Substitutions in an antibody Fv directed at a GNAT-family N-acetyltransferase

The target is a GNAT-family N-acetyltransferase from Latilactobacillus: MFIETANLTDIGALTTLYQALTTEMHAFQPTNYQEKSSPDFFTWKMMVEDKRQTVYITRNQDQITSFCHVTTAQTSPSNLFISHQFAYVTALYVHPDYRRQGLATVLLVQARTWQSKKQLAFLELTVLGNNQSALQLYQKLGFVTQNQTLRQI

The starting Fv, numbered sequentially along its heavy (H:) and light (L:) chains, is: VH: EVQLLESGGGLVQPGGSLRLSCAASGFTFSKYFMSWVRQAPGKGLEWVSSISRSGDVTYYADSVKGRFTISRDNSKNTLYLQMNSLRAEDTAVYYCARLVPSSGSIFYYFDVWGQGTTVTVSS VL: QAVLTQPASLSASPGASASLTCTLRSGISVGDSYIYWYQQKPGSPPQYLLRYYSDSNKQQGSGVPSRFSGSKDASANAGILLISGLQSEDEADYYCMIWHDNEMVFGGGTKLTVL

Predicted complex (target, then binder):
């Protein structure tokens, strides 16, 4: 299975997949996420064309089967922190019909390659606290927890 | 008619460099993944490298990583292979091949092959 | 240990059938593999023949005669290319291919001789 970068003609299909992602995030945390939400066209265009970020996809013929958005991020400018520029995965989604075939793994490996090519300090992402399946995958790939956000109920 | 035509093969000394080209015609080149596959004299087929439609993602066999660079120019319908630090074991016929996805699968296969160009690495 | 193993040669008579095997390394299940087959005649590039995953998930290459077919032998952990009604033009090298560790890997090839 091979990965490619998205282009502008992919935005329609990516919008549909992103809306499916946010609907699943809403199902995990209904009080935090809107369902069927997606970046607008201008935001997608920047995600695809800006050299400080990229969208990796997998495809079966004309269908986009998975995607990953990775961007450059910076540590807060506070003097409390050692300053870094790093790669951050903002979104990762595999179409349900193509799950359990290693697509998330190959996308994350490609994001790691992008991080290295951009000479960025590390690769980070955020996982929803109750999404145990995703957490187990990331741990197998060598991700370790840096922070936890706790909310009093 | 879909055609792939390789060029740039020849005789080169160990440690030398060559650049192979593959001219594509009869199809929309920018809509396809492309590959190089080689065959040493009297031996079997070996996948060398593949490249995404835009050229932004590349793949290499371990035997060539760090020495070979695949690239493409979609405005010229041309695939390239820059081969550096050549070794005797790189001696082969090099084929340009078009990749297509398998229906009902996430995998690709080679549907169209070029005629090949011969690279000989010898002192 | 090679990922794919093919016998180096096979002979068969015109009109007979030939069964070409492609054995996967221990630890790689043929049941989980798409097996691709290519034919190469002397002095020519390879040509795609067919792929086989299951009877409901297979594909014949364009212009490839129906006497070429794929199958699997699960007990031998092998893909099979069957060529029935052998003709003299079937004399060629035959390669299997799979995807393994996100790479395309070929077998060593079988030279089929039609006597």
């Amino acid at each position: 299975m091979f990965i490619e970068t998205a282009n502008l003609t992919d935005i329609g299909a990516l919008t549909t997949l992103y809306q499916a992602l946010t609907t699943e995030m809403h199902a995990f945390q209904p009080t935090n996420y809107q369902e069927k939400s997606s970046p607008d066209f201008f935001t997608w265009k920047m995600m695809v064309e800006d050299k400080r970020q990229t969208v990796y996809i997998t495809r079966n013929q004309d269908q986009i089967t998975s995607f990953c958005h990775v961007t450059t991020a910076q540590t807060s400018p506070s003097n409390l922190f050692i300053s870094h520029q790093f790669a951050y995965v903002t979104a990762l989604y595999v179409h349900p019909d193509y799950r359990r075939q290693g697509l998330a793994t190959v996308l994350l490996v490609q994001a790691r390659t992008w991080q290295s090519k951009k000479q960025l300090a590390f690769l980070e992402l955020t996982v929803l606290g109750n999404n145990q399946s995703a957490l187990q995958l990331y741990q197998k790939l060598g991700f370790v927890t840096q922070n936890q956000t706790l909310r009093q109920i | 008619e879909v055609q792939l035509l390789e060029s740039g093969g020849g005789l080169v000394q160990p440690g030398g460099s060559l650049r192979l080209s593959c001219a594509a015609s009869g199809f929309t080149f920018s809509k396809y993944f492309m590959s190089w596959v080689r065959q040493a004299p009297g031996k079997g087929l070996e996948w060398v490298s593949s490249i995404s439609r835009s050229g932004d993602v590349t793949y290499y066999a371990d035997s060539v990583k760090g020495r070979f660079t695949i690239s493409r120019d979609n405005s010229k319908n041309t695939l390239y292979l820059q081969m550096n630090s050549l070794r005797a074991e790189d001696t082969a016929v090099y084929y340009c091949a078009r990749l297509v996805p398998s229906s009902g699968s996430i995998f690709y296969y080679f549907d169209v092959w070029g005629q090949g160009t011969t690279v000989t690495v010898s002192s | 240990q090679a990922v794919l193993t093919q016998p180096a040669s096979l002979s068969a008579s015109p009109g007979a059938s030939a069964s070409l095997t492609c054995t996967l390394r221990s630890g790689i299940s043929v049941g989980d593999s798409y097996i691709y087959w290519y034919q190469q005649k002397p002095g020519s590039p390879p040509q795609y023949l067919l792929r086989y995953y299951s009877d409901s998930n297979k594909q014949q290459g364009s212009g490839v005669p129906s006497r070429f077919s794929g199958s699997k032998d699960a007990s031998a952990n092998a893909g099979i290319l069957l060529i029935s009604g052998l003709q003299s033009e079937d004399e060629a090298d035959y390669y299997c291919m799979i995807w393994h560790d996100n790479e395309m890997v070929f077998g060593g090839g079988t030279k089929l001789t039609v006597l």

All structures and binding outcomes described here are computed, and none has been measured.

The first design, with glycine in place of H:Ile106, aspartate in place of L:Asn102 and tryptophan in place of L:Met104, is predicted to bind far more loosely than the starting Fv, which remains the incumbent. Originally, H:Ile106 in CDR-H3 rests against Met1, Tyr98, Gln101 and Leu103 (target residues carry no prefix). In CDR-L3, L:Asn102 hydrogen-bonds to the Met1 backbone and L:Met104 lies against Phe2. The variant cannot be placed reliably on the target, and lost packing, new charge and added bulk are all possible causes.

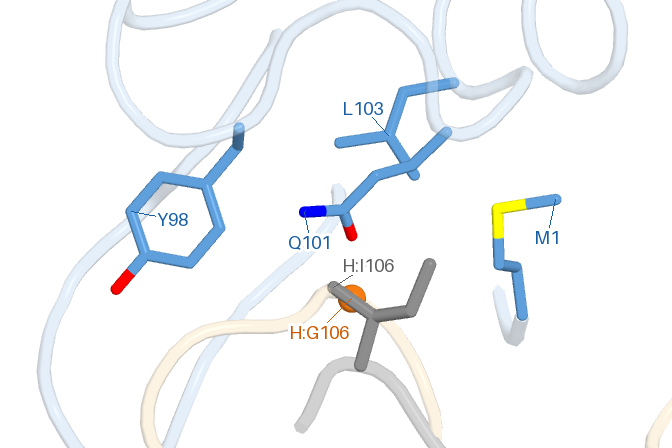
Glycine in place of H:Ile106 near Met1, Tyr98, Gln101 and Leu103, with the old side chain gray, the new residue orange and the target blue. Dashes in these pictures mark polar contacts in a single prediction; the text follows the consensus of the predictions, so the two can differ.

A design with aspartate in place of H:Arg53 is expected to bind far more weakly than the incumbent. This CDR-H2 arginine forms a salt bridge with Glu4, although it also lies near the like-charged Arg59. No dependable pose survives the charge reversal, suggesting that pairing with Glu4 matters more than relieving repulsion from Arg59.

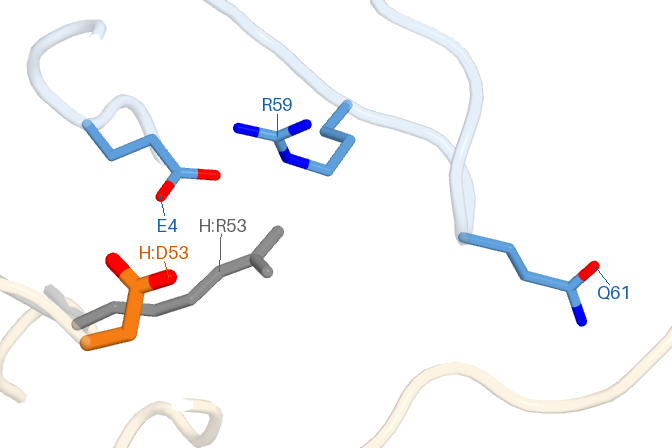
Aspartate in place of H:Arg53, laid onto the earlier design's pose, with Glu4, Arg59 and Gln61.

When alanine is introduced in place of L:Asn102, predicted binding is greatly weakened. Alanine lacks the amide that bonds to the Met1 backbone, and the modelled complex becomes uncertain. That bond plausibly helps to anchor the target's N-terminus.

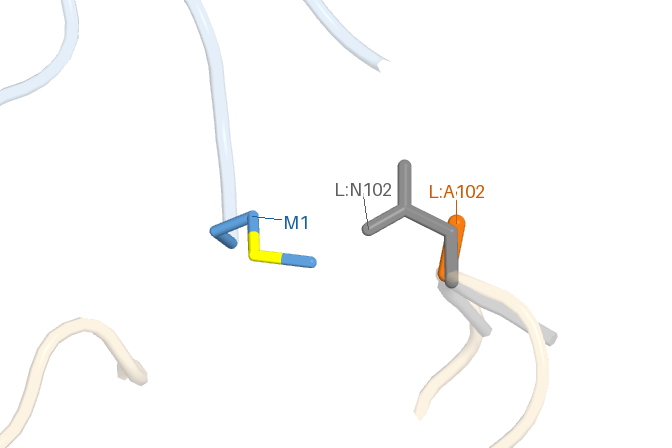
Alanine in place of L:Asn102, beside Met1.

Tyrosine in place of H:Ile106 makes the modelled binder stick far less tightly. No convincing arrangement replaces the isoleucine's packing among Met1, Tyr98, Gln101 and Leu103. The long, rigid phenol may be too large for this recess.

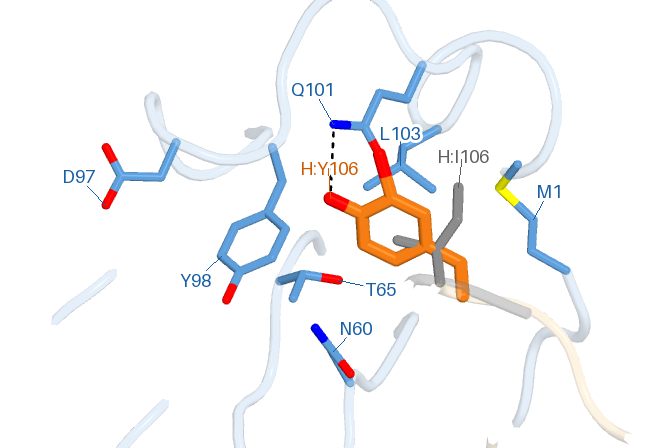
Tyrosine in place of H:Ile106, among Met1, Asn60, Thr65, Asp97, Tyr98, Gln101 and Leu103.

With histidine in place of H:Ile106, the predicted hold on the target tightens. Histidine keeps the contacts with Met1, Tyr98 and Leu103, gives up Gln101, and reaches Asn60 and Thr65, forming a hydrogen bond with the latter. Nearby, Gln61 exchanges packing against H:Pro101 for a hydrogen bond with H:Ser103. The compact imidazole seems to suit a partly polar recess, offering both a flat surface for packing and nitrogens for hydrogen bonding. This design becomes the incumbent.

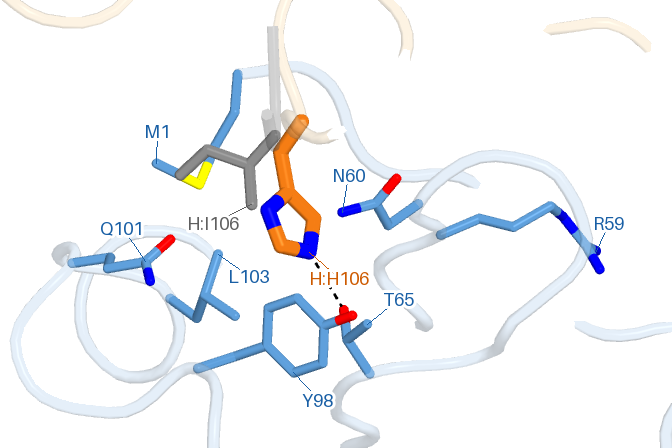
Histidine in place of H:Ile106, among Met1, Arg59, Asn60, Thr65, Tyr98, Gln101 and Leu103.

For serine in place of H:His106, the computed outcome is strongly negative for binding. Serine touches Leu103 and makes a backbone hydrogen bond to Gln101, but loses the ring's contacts with Met1, Asn60, Thr65 and Tyr98. The bonds from H:Ser54 to Thr5 and H:Ser103 to Gln61 also disappear. New backbone bonds from H:Ser102 and H:Ser105 to Asn60, and packing of H:Arg53 against Arg59, apparently cannot compensate for an underfilled recess.

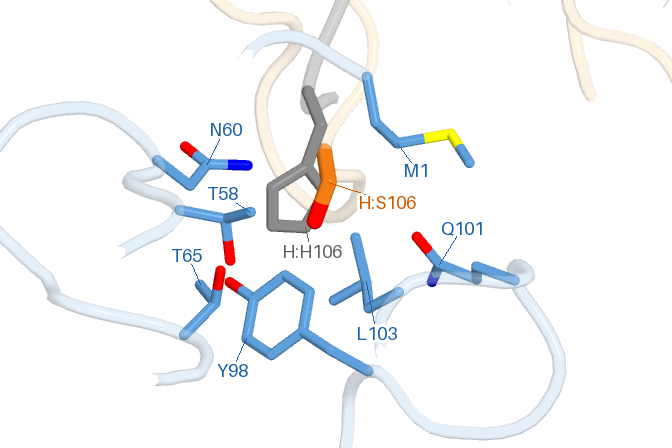
Serine in place of H:His106, among Met1, Thr58, Asn60, Thr65, Tyr98, Gln101 and Leu103.

As for glutamine in place of L:Asn102, the design is predicted to bind much like the incumbent. The longer amide preserves the bond to the Met1 backbone and reaches Val106 on a target helix. The added contact brings no evident benefit, and the incumbent stands.

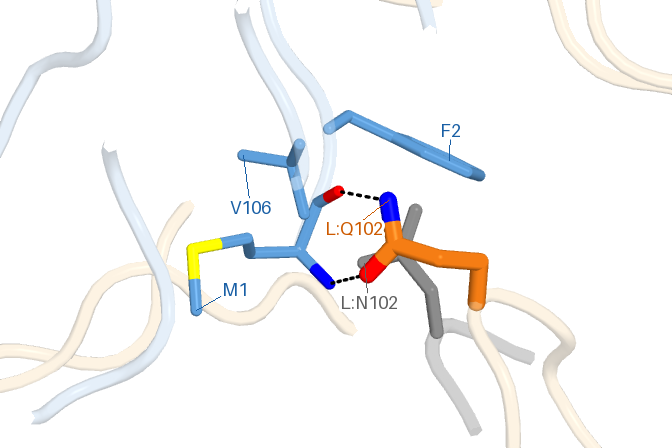
Glutamine in place of L:Asn102, with Met1, Phe2 and Val106.

A design combining proline in place of H:His106, glutamine in place of L:Asn102 and arginine in place of L:Glu103 is expected to bind far more weakly. Its position on the target is unresolved. Proline cannot reproduce histidine's bond to Thr65 and restricts the backbone, making it a likelier cause than the glutamine, which is tolerated alone. L:Glu103 has no persistent target contact, but its charge reversal may also contribute.

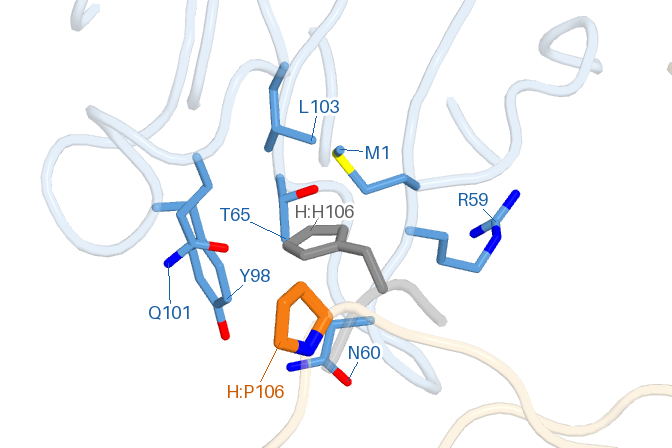
Proline in place of H:His106, among Met1, Arg59, Asn60, Thr65, Tyr98, Gln101 and Leu103.

When the incumbent receives threonine in place of H:Ser105, tyrosine in place of H:Phe107 and glutamine in place of L:Asn102, predicted binding improves. Whereas the serine only grazes Asn60, H:Thr105 makes a backbone hydrogen bond to it, as H:Gly104 now does too, and H:His106 gains contact with Arg59. H:Tyr107 retains the aromatic packing against Met1, while L:Gln102 again bonds to the Met1 backbone and touches Val106. Since glutamine alone changes little, a better-seated CDR-H3 is a reasonable explanation, though no single substitution can be credited. All three pass into the new incumbent.

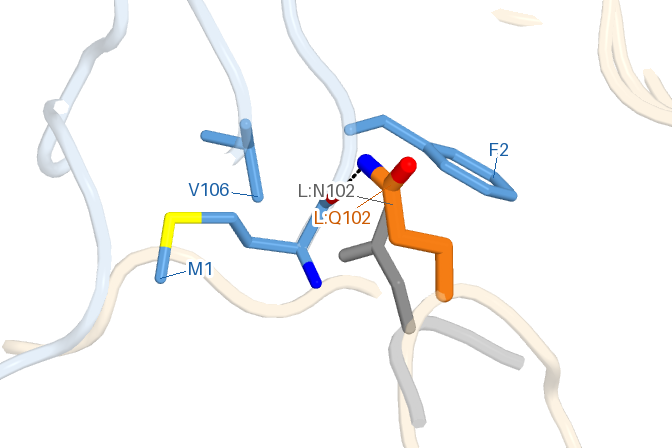
Glutamine in place of L:Asn102, shown with Met1, Phe2 and Val106.

Lysine in place of L:Tyr53 leaves the modelled binder sticking about as before. Neither residue makes lasting contact with the target from this CDR-L2 position, which probably explains the tolerance. The substitution is not retained.

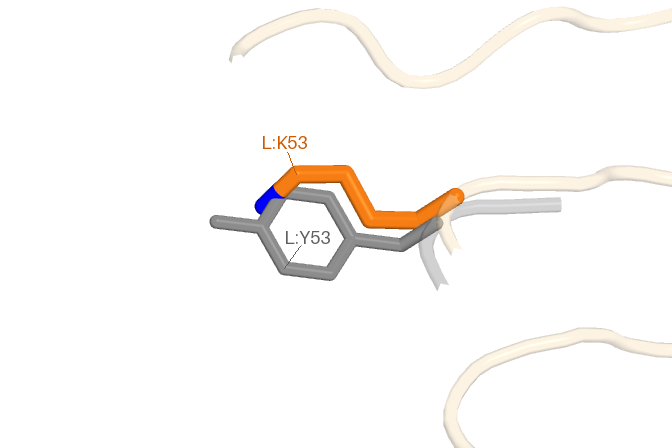
Lysine in place of L:Tyr53, with no target residue close enough to draw.

With asparagine in place of H:Tyr59, serine in place of H:Gly104 and phenylalanine in place of H:Tyr108, the predicted hold loosens sharply. H:Tyr59 in CDR-H2 lies against Phe2 and hydrogen-bonds to the Ile3 backbone, whereas asparagine merely brushes Phe2. H:Ser104 loses glycine's backbone bond to Asn60, only skimming that residue and Gln61, and H:Ser103 loses its bond to Gln61. H:Phe108 trades marginal contact with Glu4 for packing against Phe2, and H:Val57 gains contact with Ile3. The losses appear to dominate, but cannot be apportioned among the substitutions.

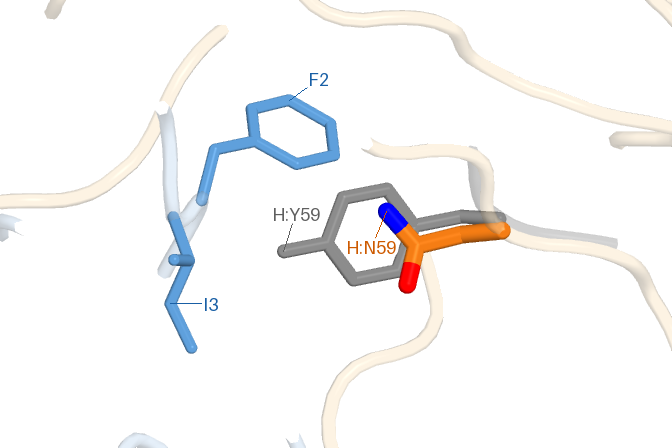
Asparagine in place of H:Tyr59, beside Phe2 and Ile3.

For proline in place of H:Tyr59, the computed outcome against the incumbent is negative for binding. Proline still meets Phe2, and H:Val57 gains contact with Ile3, but the hydrogen bond to the Ile3 backbone is lost, along with that from H:Gly104 to Asn60. Both replacements of this tyrosine thus suggest that its hydroxyl matters, although proline may also disturb the local backbone.

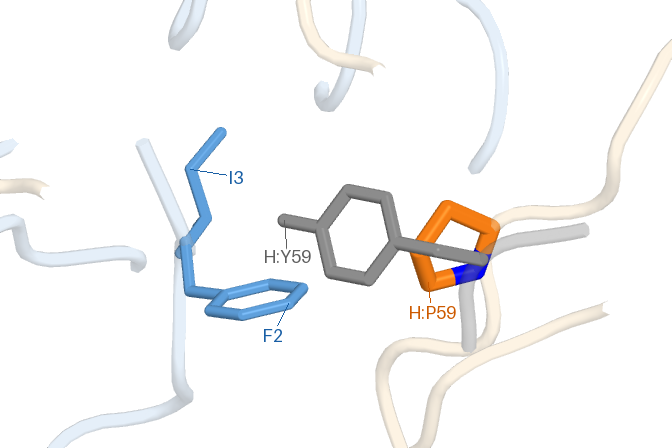
Proline in place of H:Tyr59, beside Phe2 and Ile3.

As for aspartate in place of H:Ser102, the design is predicted to bind about as tightly as the incumbent. Although the position belongs to CDR-H3, neither side chain engages the target consistently, so the new charge seems to find no partner. Serine is kept.

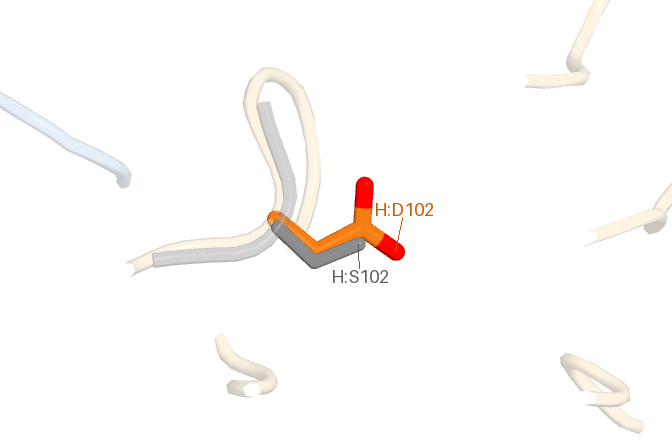
Aspartate in place of H:Ser102, with no target residue close enough to draw.

A design with proline in place of H:Ser103, glycine in place of H:His106 and serine in place of L:Gln102 is expected to bind far more weakly than the incumbent. These substitutions remove the hydroxyl available to Gln61, the ring that fills the recess by Thr65, and the amide that reaches the Met1 backbone. No trustworthy pose emerges, and their separate effects are unknown.

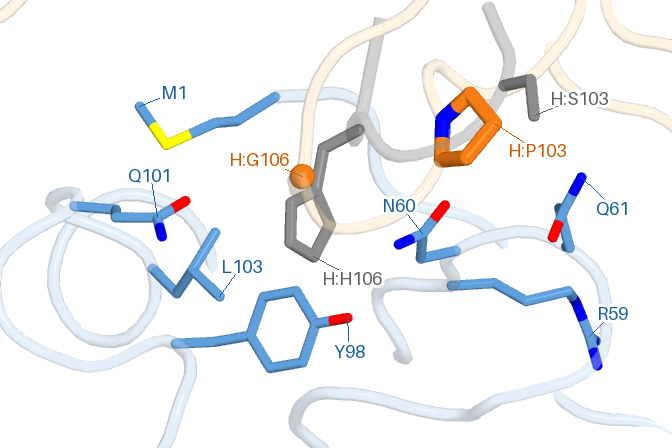
Glycine in place of H:His106 and proline in place of H:Ser103, with Met1, Arg59, Asn60, Gln61, Tyr98, Gln101 and Leu103.

When aspartate is introduced in place of L:His100, predicted binding improves. Neither residue at this CDR-L3 position holds a stable contact with the target, so the contacts do not explain the gain. An effect on loop conformation or longer-range electrostatics is conceivable. The substitution is carried forward.

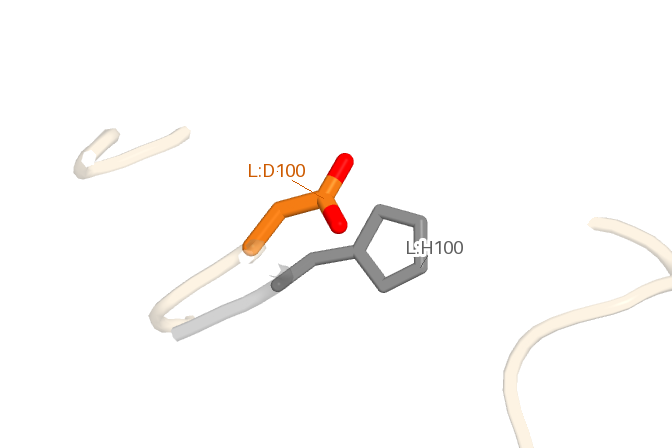
Aspartate in place of L:His100, with no target residue close enough to draw.

The best design overall carries H:Thr105, H:His106, H:Tyr107, L:Asp100 and L:Gln102, and is predicted to bind far better than the starting Fv: VH: EVQLLESGGGLVQPGGSLRLSCAASGFTFSKYFMSWVRQAPGKGLEWVSSISRSGDVTYYADSVKGRFTISRDNSKNTLYLQMNSLRAEDTAVYYCARLVPSSGTHYYYFDVWGQGTTVTVSS VL: QAVLTQPASLSASPGASASLTCTLRSGISVGDSYIYWYQQKPGSPPQYLLRYYSDSNKQQGSGVPSRFSGSKDASANAGILLISGLQSEDEADYYCMIWDDQEMVFGGGTKLTVL

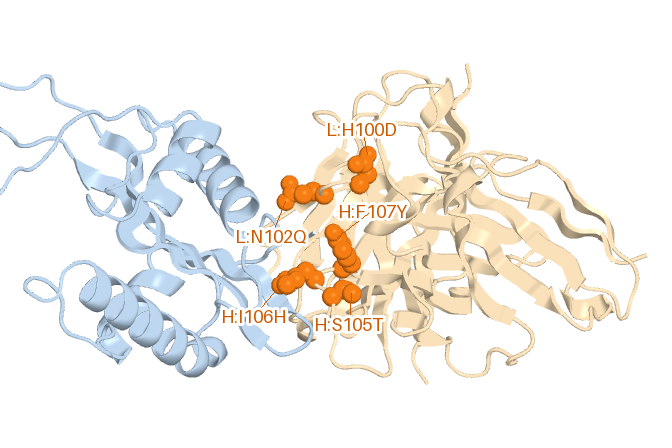
The whole final complex, with the target pale blue, the binder pale orange and the side chains that differ from the start as orange spheres.

The predictions favor a binder that encloses the target's N-terminal segment. In the confidently modelled final complex, aromatic H:Tyr107 and L:Trp99 cover Met1, while H:Phe33, H:Trp47, H:Ser50, H:Tyr59, H:Leu99, L:Trp99 and L:Met104 form a largely hydrophobic surround for Phe2. Polar groups complete this grip: an amide at L:102 for the Met1 backbone, tyrosine at H:59 for the Ile3 backbone, arginine at H:53 for Glu4, and H:Ser54 and H:Asp56 for Thr5. In CDR-H3, histidine is the preferred residue among those tried at H:106, packing into the recess while bonding to Thr65, with the H:Gly104 backbone engaging Asn60. Aspartate is also favored at L:100, for reasons that remain unclear.

The predictions disfavor charge reversal at H:53, removal of the amide at L:102, loss of the tyrosine at H:59, and either a very small residue or one as large as tyrosine at H:106. Extra contacts elsewhere are not expected to make up for losing these anchors.